Nanobody mutations against a DUF2480 family protein from Chlorobiales

Target sequence: MDNKALMEFDIQDFLWNGILKESVFREKLEAHNWSQYDGRKVIVKGCGSTPIPTWAYMIVTGYLVQHADKVMYGEACAAVPIFRRAKDTIAADPAENTL

Starting nanobody, numbered sequentially along the chain: QVQLVESGGGLVQAGDSLRLSCAASGRISDLDAVAWFRQAPGKEREFVAAINLETNTKYYADSVRGRFTISKDNAKNTVNLRMNSLKSEDTAIYYCAATLKRGYRPPDEEENIDYWGQGTQVTVSS

All structures and changes in binding here are predicted by a computer model rather than measured.

Round 1. Q: Is the nanobody with Y to W at position 104 and D to E at position 108 predicted to bind the target worse? A: Yes, worse, so the starting design remains the running best. Both positions lie in CDR3. The binder's Y104 rests against the target's helical Q36, while its D108 touches target A5, hydrogen-bonds to that residue's backbone and forms a salt bridge with target R40. The mutations keep the aromatic ring and the negative charge but add bulk and length. The variant has no reliable pose, so neither can be singled out.

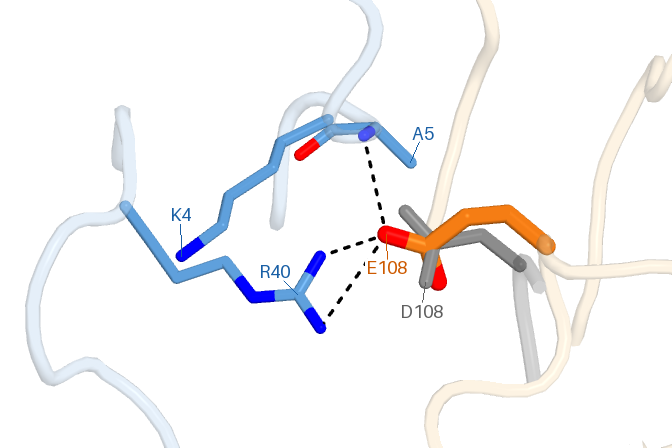
D to E at position 108 near target K4, A5 and R40, with the old side chain gray, the new one orange and target residues blue. Here and below, any dashes link polar atoms that lie close in one sampled model; the description keeps to bonds found in a majority of the models.

Round 2. Q: Would T to F at position 55 with Y to F at position 59 be a predicted step backward for this binder? A: No, a step forward, and both CDR2 mutations enter the running best. The binder's T55 only grazes target H32, whereas F55 packs against it. At position 59, the ring loses its hydroxyl, keeps its contact with target M7 and adds target A5. The unchanged binder T57 also gains contact with target Y37. More nonpolar packing plausibly explains the gain, though the credit belongs to the pair.

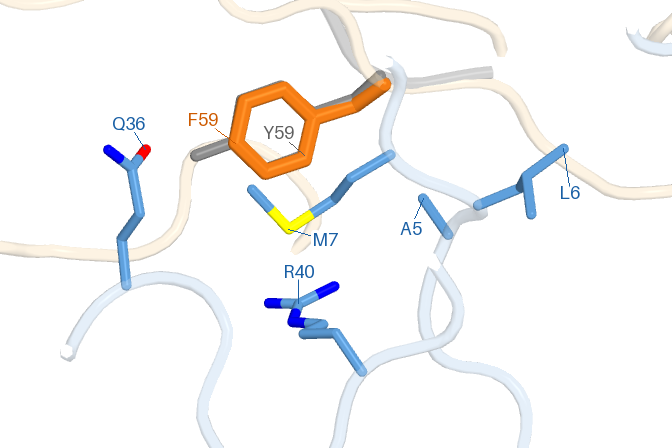
Y to F at position 59, with target A5, M7 and Q36.

Round 3. Q: On this new background, would you expect Y to W at position 104 and D to E at position 108 to loosen the binder's hold? A: Yes, the predicted hold loosens greatly, and both are dropped. Binder Y104 still meets target Q36 in the running best, and D108 still holds target A5 and R40, but the variant cannot be placed with confidence. The changes in CDR2 are not enough to accommodate this pair.

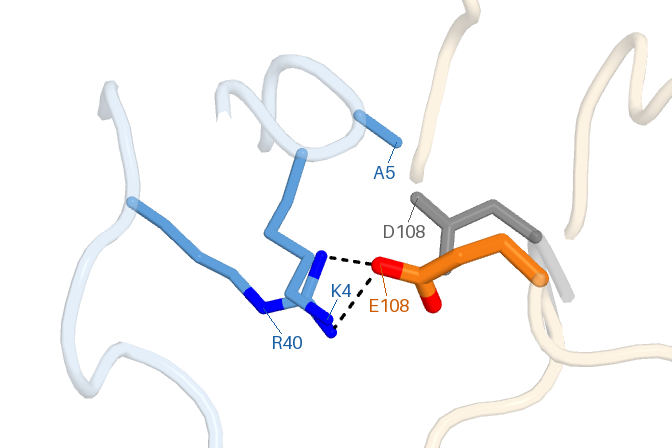
D to E at position 108, with target K4, A5 and R40.

Round 4. Q: Is F to V at position 59 with D to E at position 108 predicted to improve on the running best? A: No, it is a large step backward. Binder F59 and D108 both touch target A5, with F59 also covering M7 and D108 pairing with R40. Valine may be too short to replace the ring, but with two mutations and no dependable pose, that is only an inference.

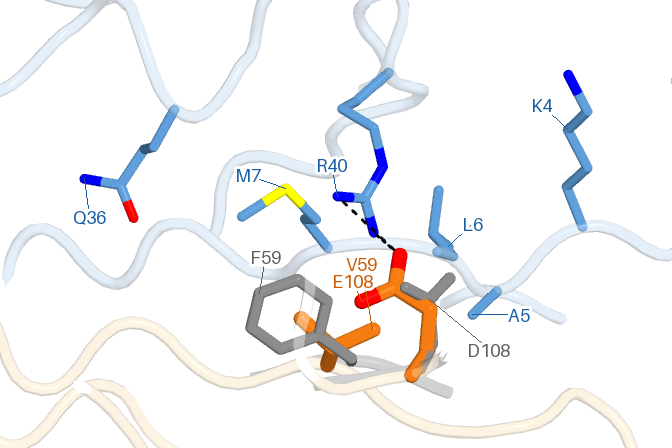
F to V at position 59 and D to E at position 108, with target A5, M7 and R40.

Round 5. Q: Is the variant with K to S at position 58 and F to I at position 59 expected to bind worse? A: Yes, far worse in the model, with no trustworthy pose. Binder K58, in CDR2, makes a backbone-to-backbone hydrogen bond with E8 in a target strand. Serine could make that bond too, so the contact alone does not explain the loss. Isoleucine stays hydrophobic but may cover target A5 and M7 less well than a flat ring.

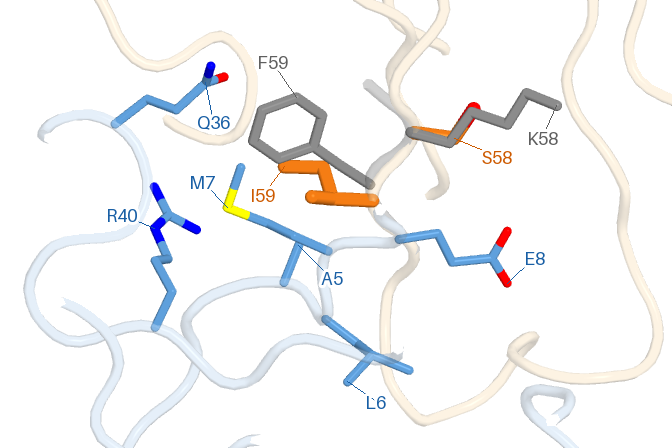
K to S at position 58 and F to I at position 59, overlaid on the earlier pose, with target A5, M7 and E8.

Round 6. Q: Would T to A at position 57 with D to Y at position 108 set predicted binding back? A: Yes, it worsens sharply, and the variant's placement is uncertain. Alanine trims the binder side chain that touches target Y37, while tyrosine removes the charge that pairs with target R40. Either change could be responsible.

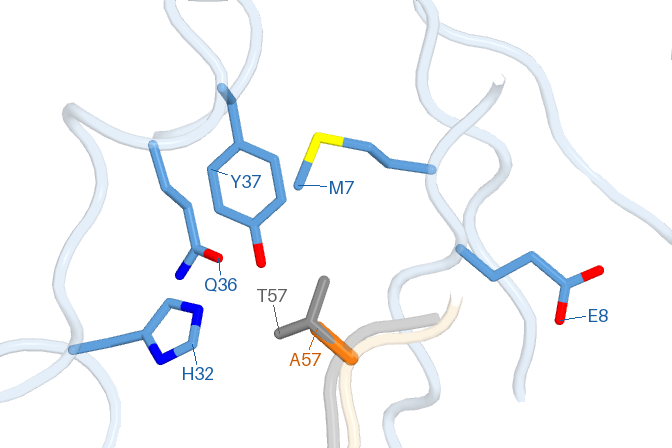
T to A at position 57, overlaid on the earlier pose, with target H32, Q36 and Y37.

Round 7. Q: Would you expect F to T at position 55 with D to Y at position 108 to loosen the binder's hold? A: Yes, the computed hold is much looser, and no convincing pose emerges. The binder gives up both the ring that packs against target H32 and the acid facing target R40. Sharing Y108 with round 6 makes that residue a suspect without isolating it.

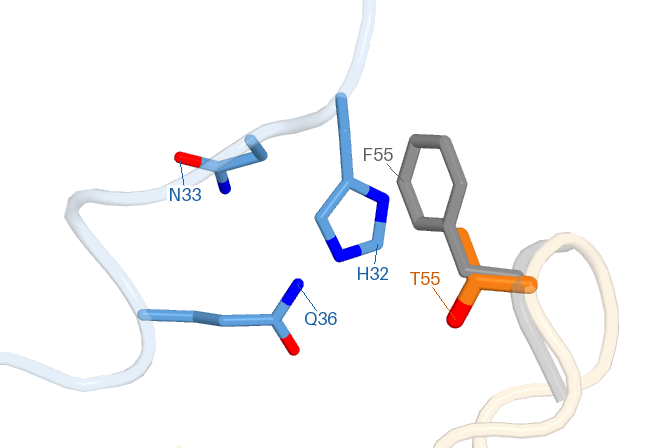
F to T at position 55, overlaid on the earlier pose, with target H32, N33 and Q36.

Round 8. Q: Is K to R at position 58 with D to G at position 108 a predicted improvement on the running best? A: No, a large step backward. Arginine keeps the positive charge and could in principle keep the backbone bond to target E8. Glycine cannot form a salt bridge with target R40 and may make CDR3 more flexible. That looks like the harsher change, but there is no reliable pose to check.

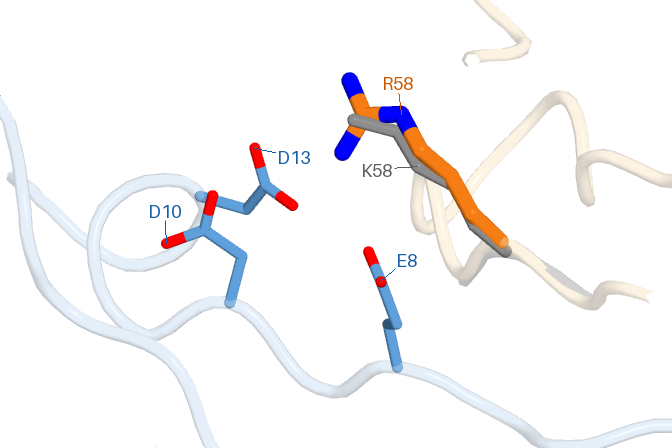
K to R at position 58, overlaid on the earlier pose, with target E8, D10 and D13.

Round 9. Q: Is the variant with T to I at position 57 and D to E at position 108 predicted to bind worse? A: No, better, and it becomes the running best. Where binder T57 touches target Y37, I57 packs against target F9, F14 and H32, a ring-lined patch that should suit a larger, wholly nonpolar side chain. Binder E108 no longer packs against target A5, but keeps the hydrogen bond to its backbone and the salt bridge with target R40. Elsewhere, binder F55 gains target F14, and the framework's R65 loses its packing against target A76. The new contacts suggest that I57 drives the gain, although neither mutation is tested alone here.

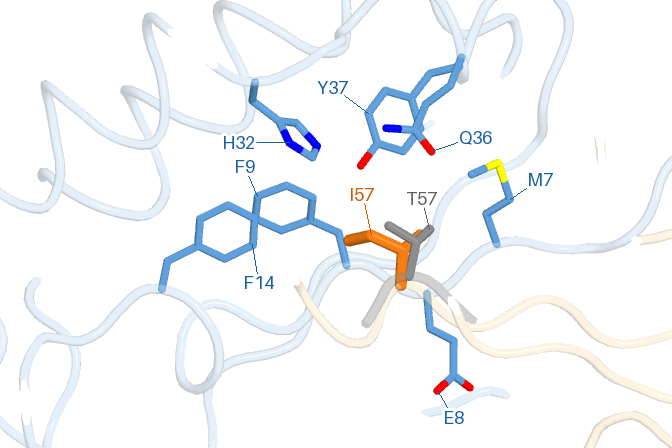
T to I at position 57, with target F9, F14, H32 and Y37.

Round 10. Q: Would Y to W at position 104, on its own, be a predicted step backward? A: No, a step forward, and W104 joins the running best. Both rings pack against target Q36, and the broader tryptophan may simply cover it better. This design differs from the round 3 variant only in having isoleucine instead of threonine at position 57. The W104 and E108 pair therefore seems to depend on the anchoring that I57 supplies.

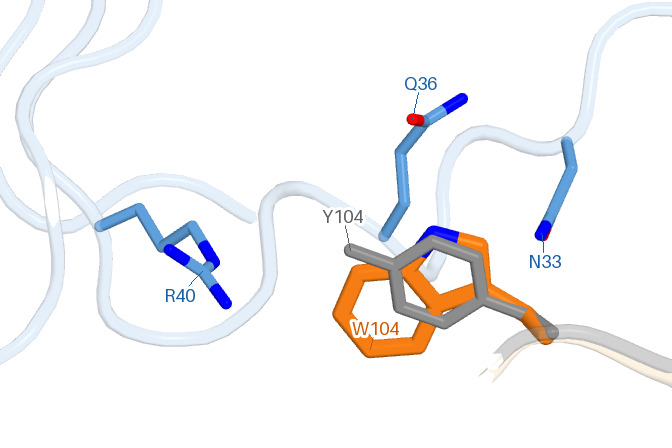
Y to W at position 104, with target N33, Q36 and R40.

Round 11. Q: Would you expect I to A at position 57 to loosen the binder's hold? A: Yes, the predicted hold loosens greatly, and the model no longer settles on a pose. A lone methyl group probably cannot fill the space among target F9, F14 and H32. As the only mutation, it shows how much the design relies on this position.

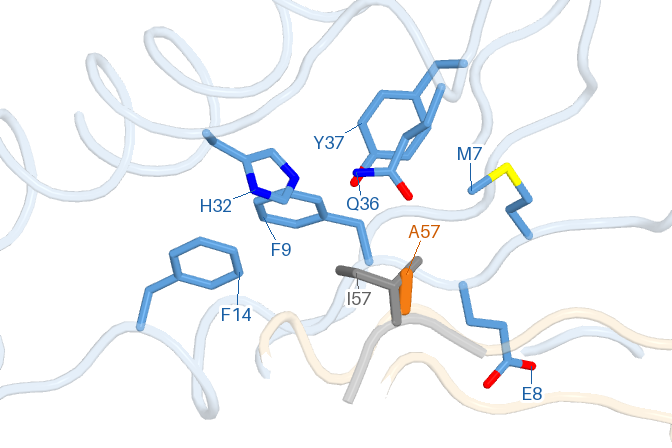
I to A at position 57, overlaid on the earlier pose, with target F9, F14 and H32.

Round 12. Q: Is F to M at position 55 with I to V at position 57 predicted to improve on the running best? A: No, it falls far behind, with an uncertain pose. In the running best, binder F55 packs against the target's helical F14 and K28, and I57 shares F14. Methionine gives up the ring and valine is a carbon smaller than isoleucine. Being hydrophobic is apparently not enough, although the two effects cannot be separated.

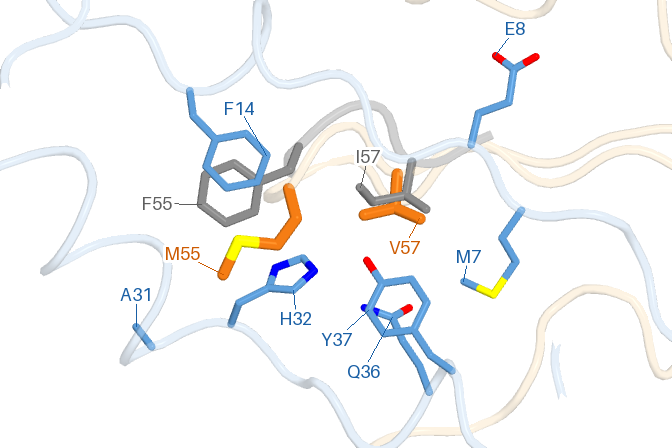
F to M at position 55 and I to V at position 57, with target F14, H32 and Y37.

Round 13. Q: Is the variant with F to I at position 55 and F to R at position 59 expected to bind worse? A: Yes, far worse by prediction, and it has no dependable pose. The binder loses the ring against target F14 and K28 as well as the ring over target A5 and M7. Arginine also brings a positive charge to a nonpolar spot near target R40, which may add to the cost.

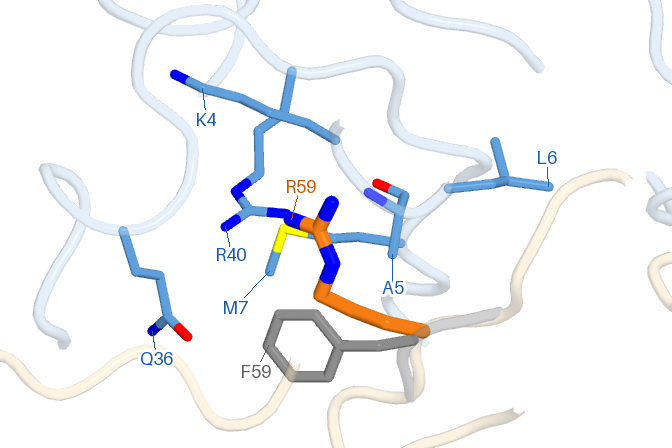
F to R at position 59, overlaid on the earlier pose, with target A5, M7 and R40.

Round 14. Q: Would E to Y at position 108 be a predicted step backward? A: Yes, modelled binding worsens sharply and the pose becomes unreliable. Binder E108 bonds to the backbone of target A5 and pairs with target R40, whereas tyrosine is bulky and neutral. This single mutation supports the suspicion from rounds 6 to 8 that the site needs an acid.

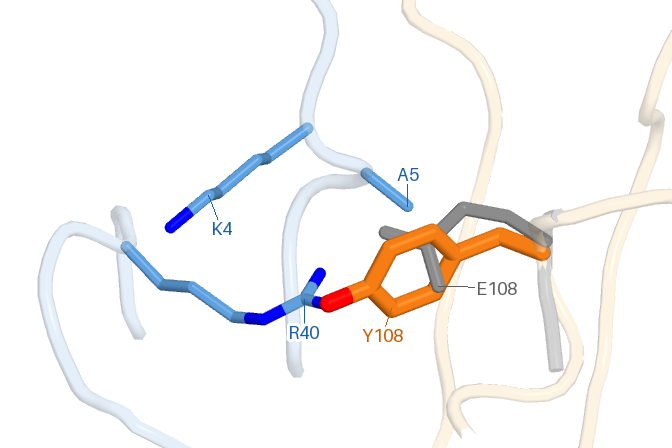
E to Y at position 108, overlaid on the earlier pose, with target K4, A5 and R40.

Round 15. Q: Would you expect K to R at position 58 with F to V at position 59 to loosen the binder's hold? A: Yes, greatly, according to the model, which cannot place the variant confidently. Valine again removes the ring over target A5 and M7, next to the binder's backbone bond with target E8. Both mutations have appeared in earlier losses, always with a partner, so neither can take the blame alone.

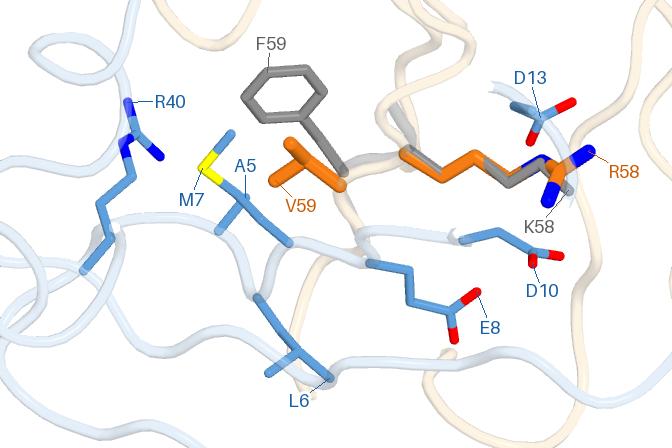
K to R at position 58 and F to V at position 59, overlaid on the earlier pose, with target A5, M7 and E8.

Round 16. Q: Is F to I at position 55 with I to Y at position 57 a predicted improvement on the running best? A: No, a large step backward, without a convincing pose. The binder's aromatic and branched side chains effectively trade places around target F14. The patch may need a particular shape at each position, rather than just a similar total bulk.

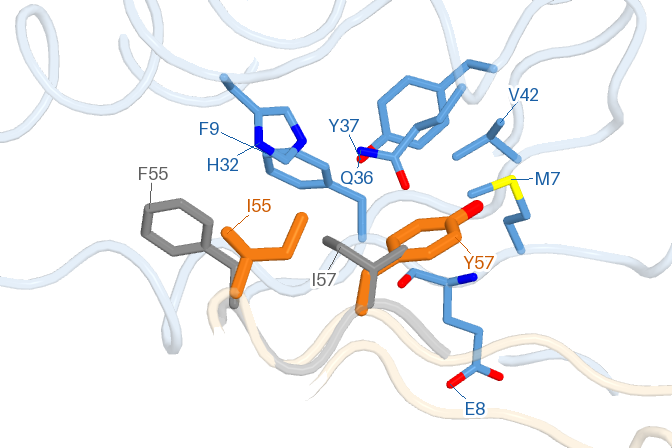
F to I at position 55 and I to Y at position 57, overlaid on the earlier pose, with target F9, H32 and Y37.

Round 17. Q: Is the variant with only I to Y at position 57 predicted to bind worse? A: Yes, far worse, and its pose is uncertain even with binder F55 retained. Tyrosine may be too long or too polar for the space among target F9, F14 and H32. Since alanine also does poorly, the site seems to favor a close fit of intermediate size.

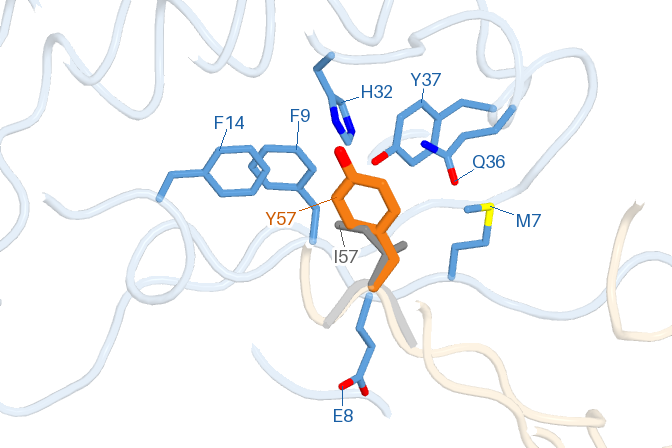
I to Y at position 57, overlaid on the earlier pose, with target F9, F14 and H32.

Round 18. Q: Would N to R at position 56 with W to S at position 104 be a predicted step backward? A: Yes, computed binding worsens greatly. In CDR2, binder N56 hydrogen-bonds to target D13 and packs against it. R56 keeps only the packing, forming no salt bridge despite its charge. Binder S104 trades tryptophan's contact with target Q36 for a hydrogen bond to target N33, and binder F55 regains target H32. These gains apparently fail to offset the losses, though neither mutation is isolated.

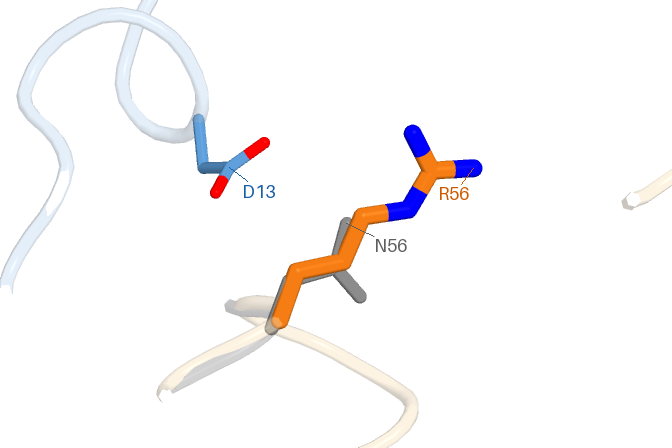
N to R at position 56, with target D13.

The best design overall comes from round 10. It carries F55, I57, F59, W104 and E108, has a confidently modelled interface, and is predicted to bind far better than the starting nanobody.

Final sequence: QVQLVESGGGLVQAGDSLRLSCAASGRISDLDAVAWFRQAPGKEREFVAAINLEFNIKFYADSVRGRFTISKDNAKNTVNLRMNSLKSEDTAIYYCAATLKRGWRPPEEEENIDYWGQGTQVTVSS

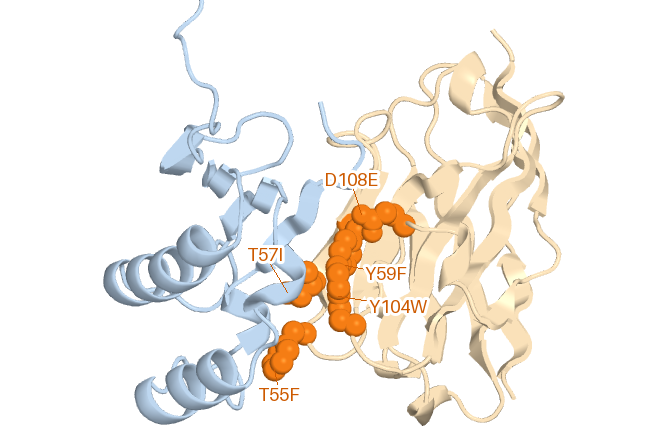
The whole final complex, with the target pale blue, the binder pale orange and the side chains that differ from the start as orange spheres.

For this target, the predictions favor a CDR2 that lies along the target's L6 to F9 strand and presents closely fitting nonpolar side chains. Isoleucine at binder position 57, against target F9, F14 and H32, has the clearest support. Phenylalanine is favored at position 55, against target F14 and K28, and at position 59, against target A5 and M7, though both were only changed alongside other positions. Binder N56 supplies a hydrogen bond to target D13, and binder K58 and Y60 pair through their backbones with target E8 and L6.

In CDR3, the predictions favor an acid at position 108 for target R40 and the A5 backbone, and tryptophan at position 104 for target Q36 once I57 is present. The framework contributions are untested by mutation: binder F47 rests on target A5, D62 forms a salt bridge with target K41, and R65 touches target L6 and bonds to the backbone of target A76 while sitting near the like charge of K41.

The predictions argue against shrinking I57 or replacing it with tyrosine, removing the charge at position 108, and combining W104 with E108 while position 57 is still threonine. Variants that give up the ring at 55, 59 or 104, or replace N56 or K58, also fare poorly, though each carries a second mutation that may be responsible.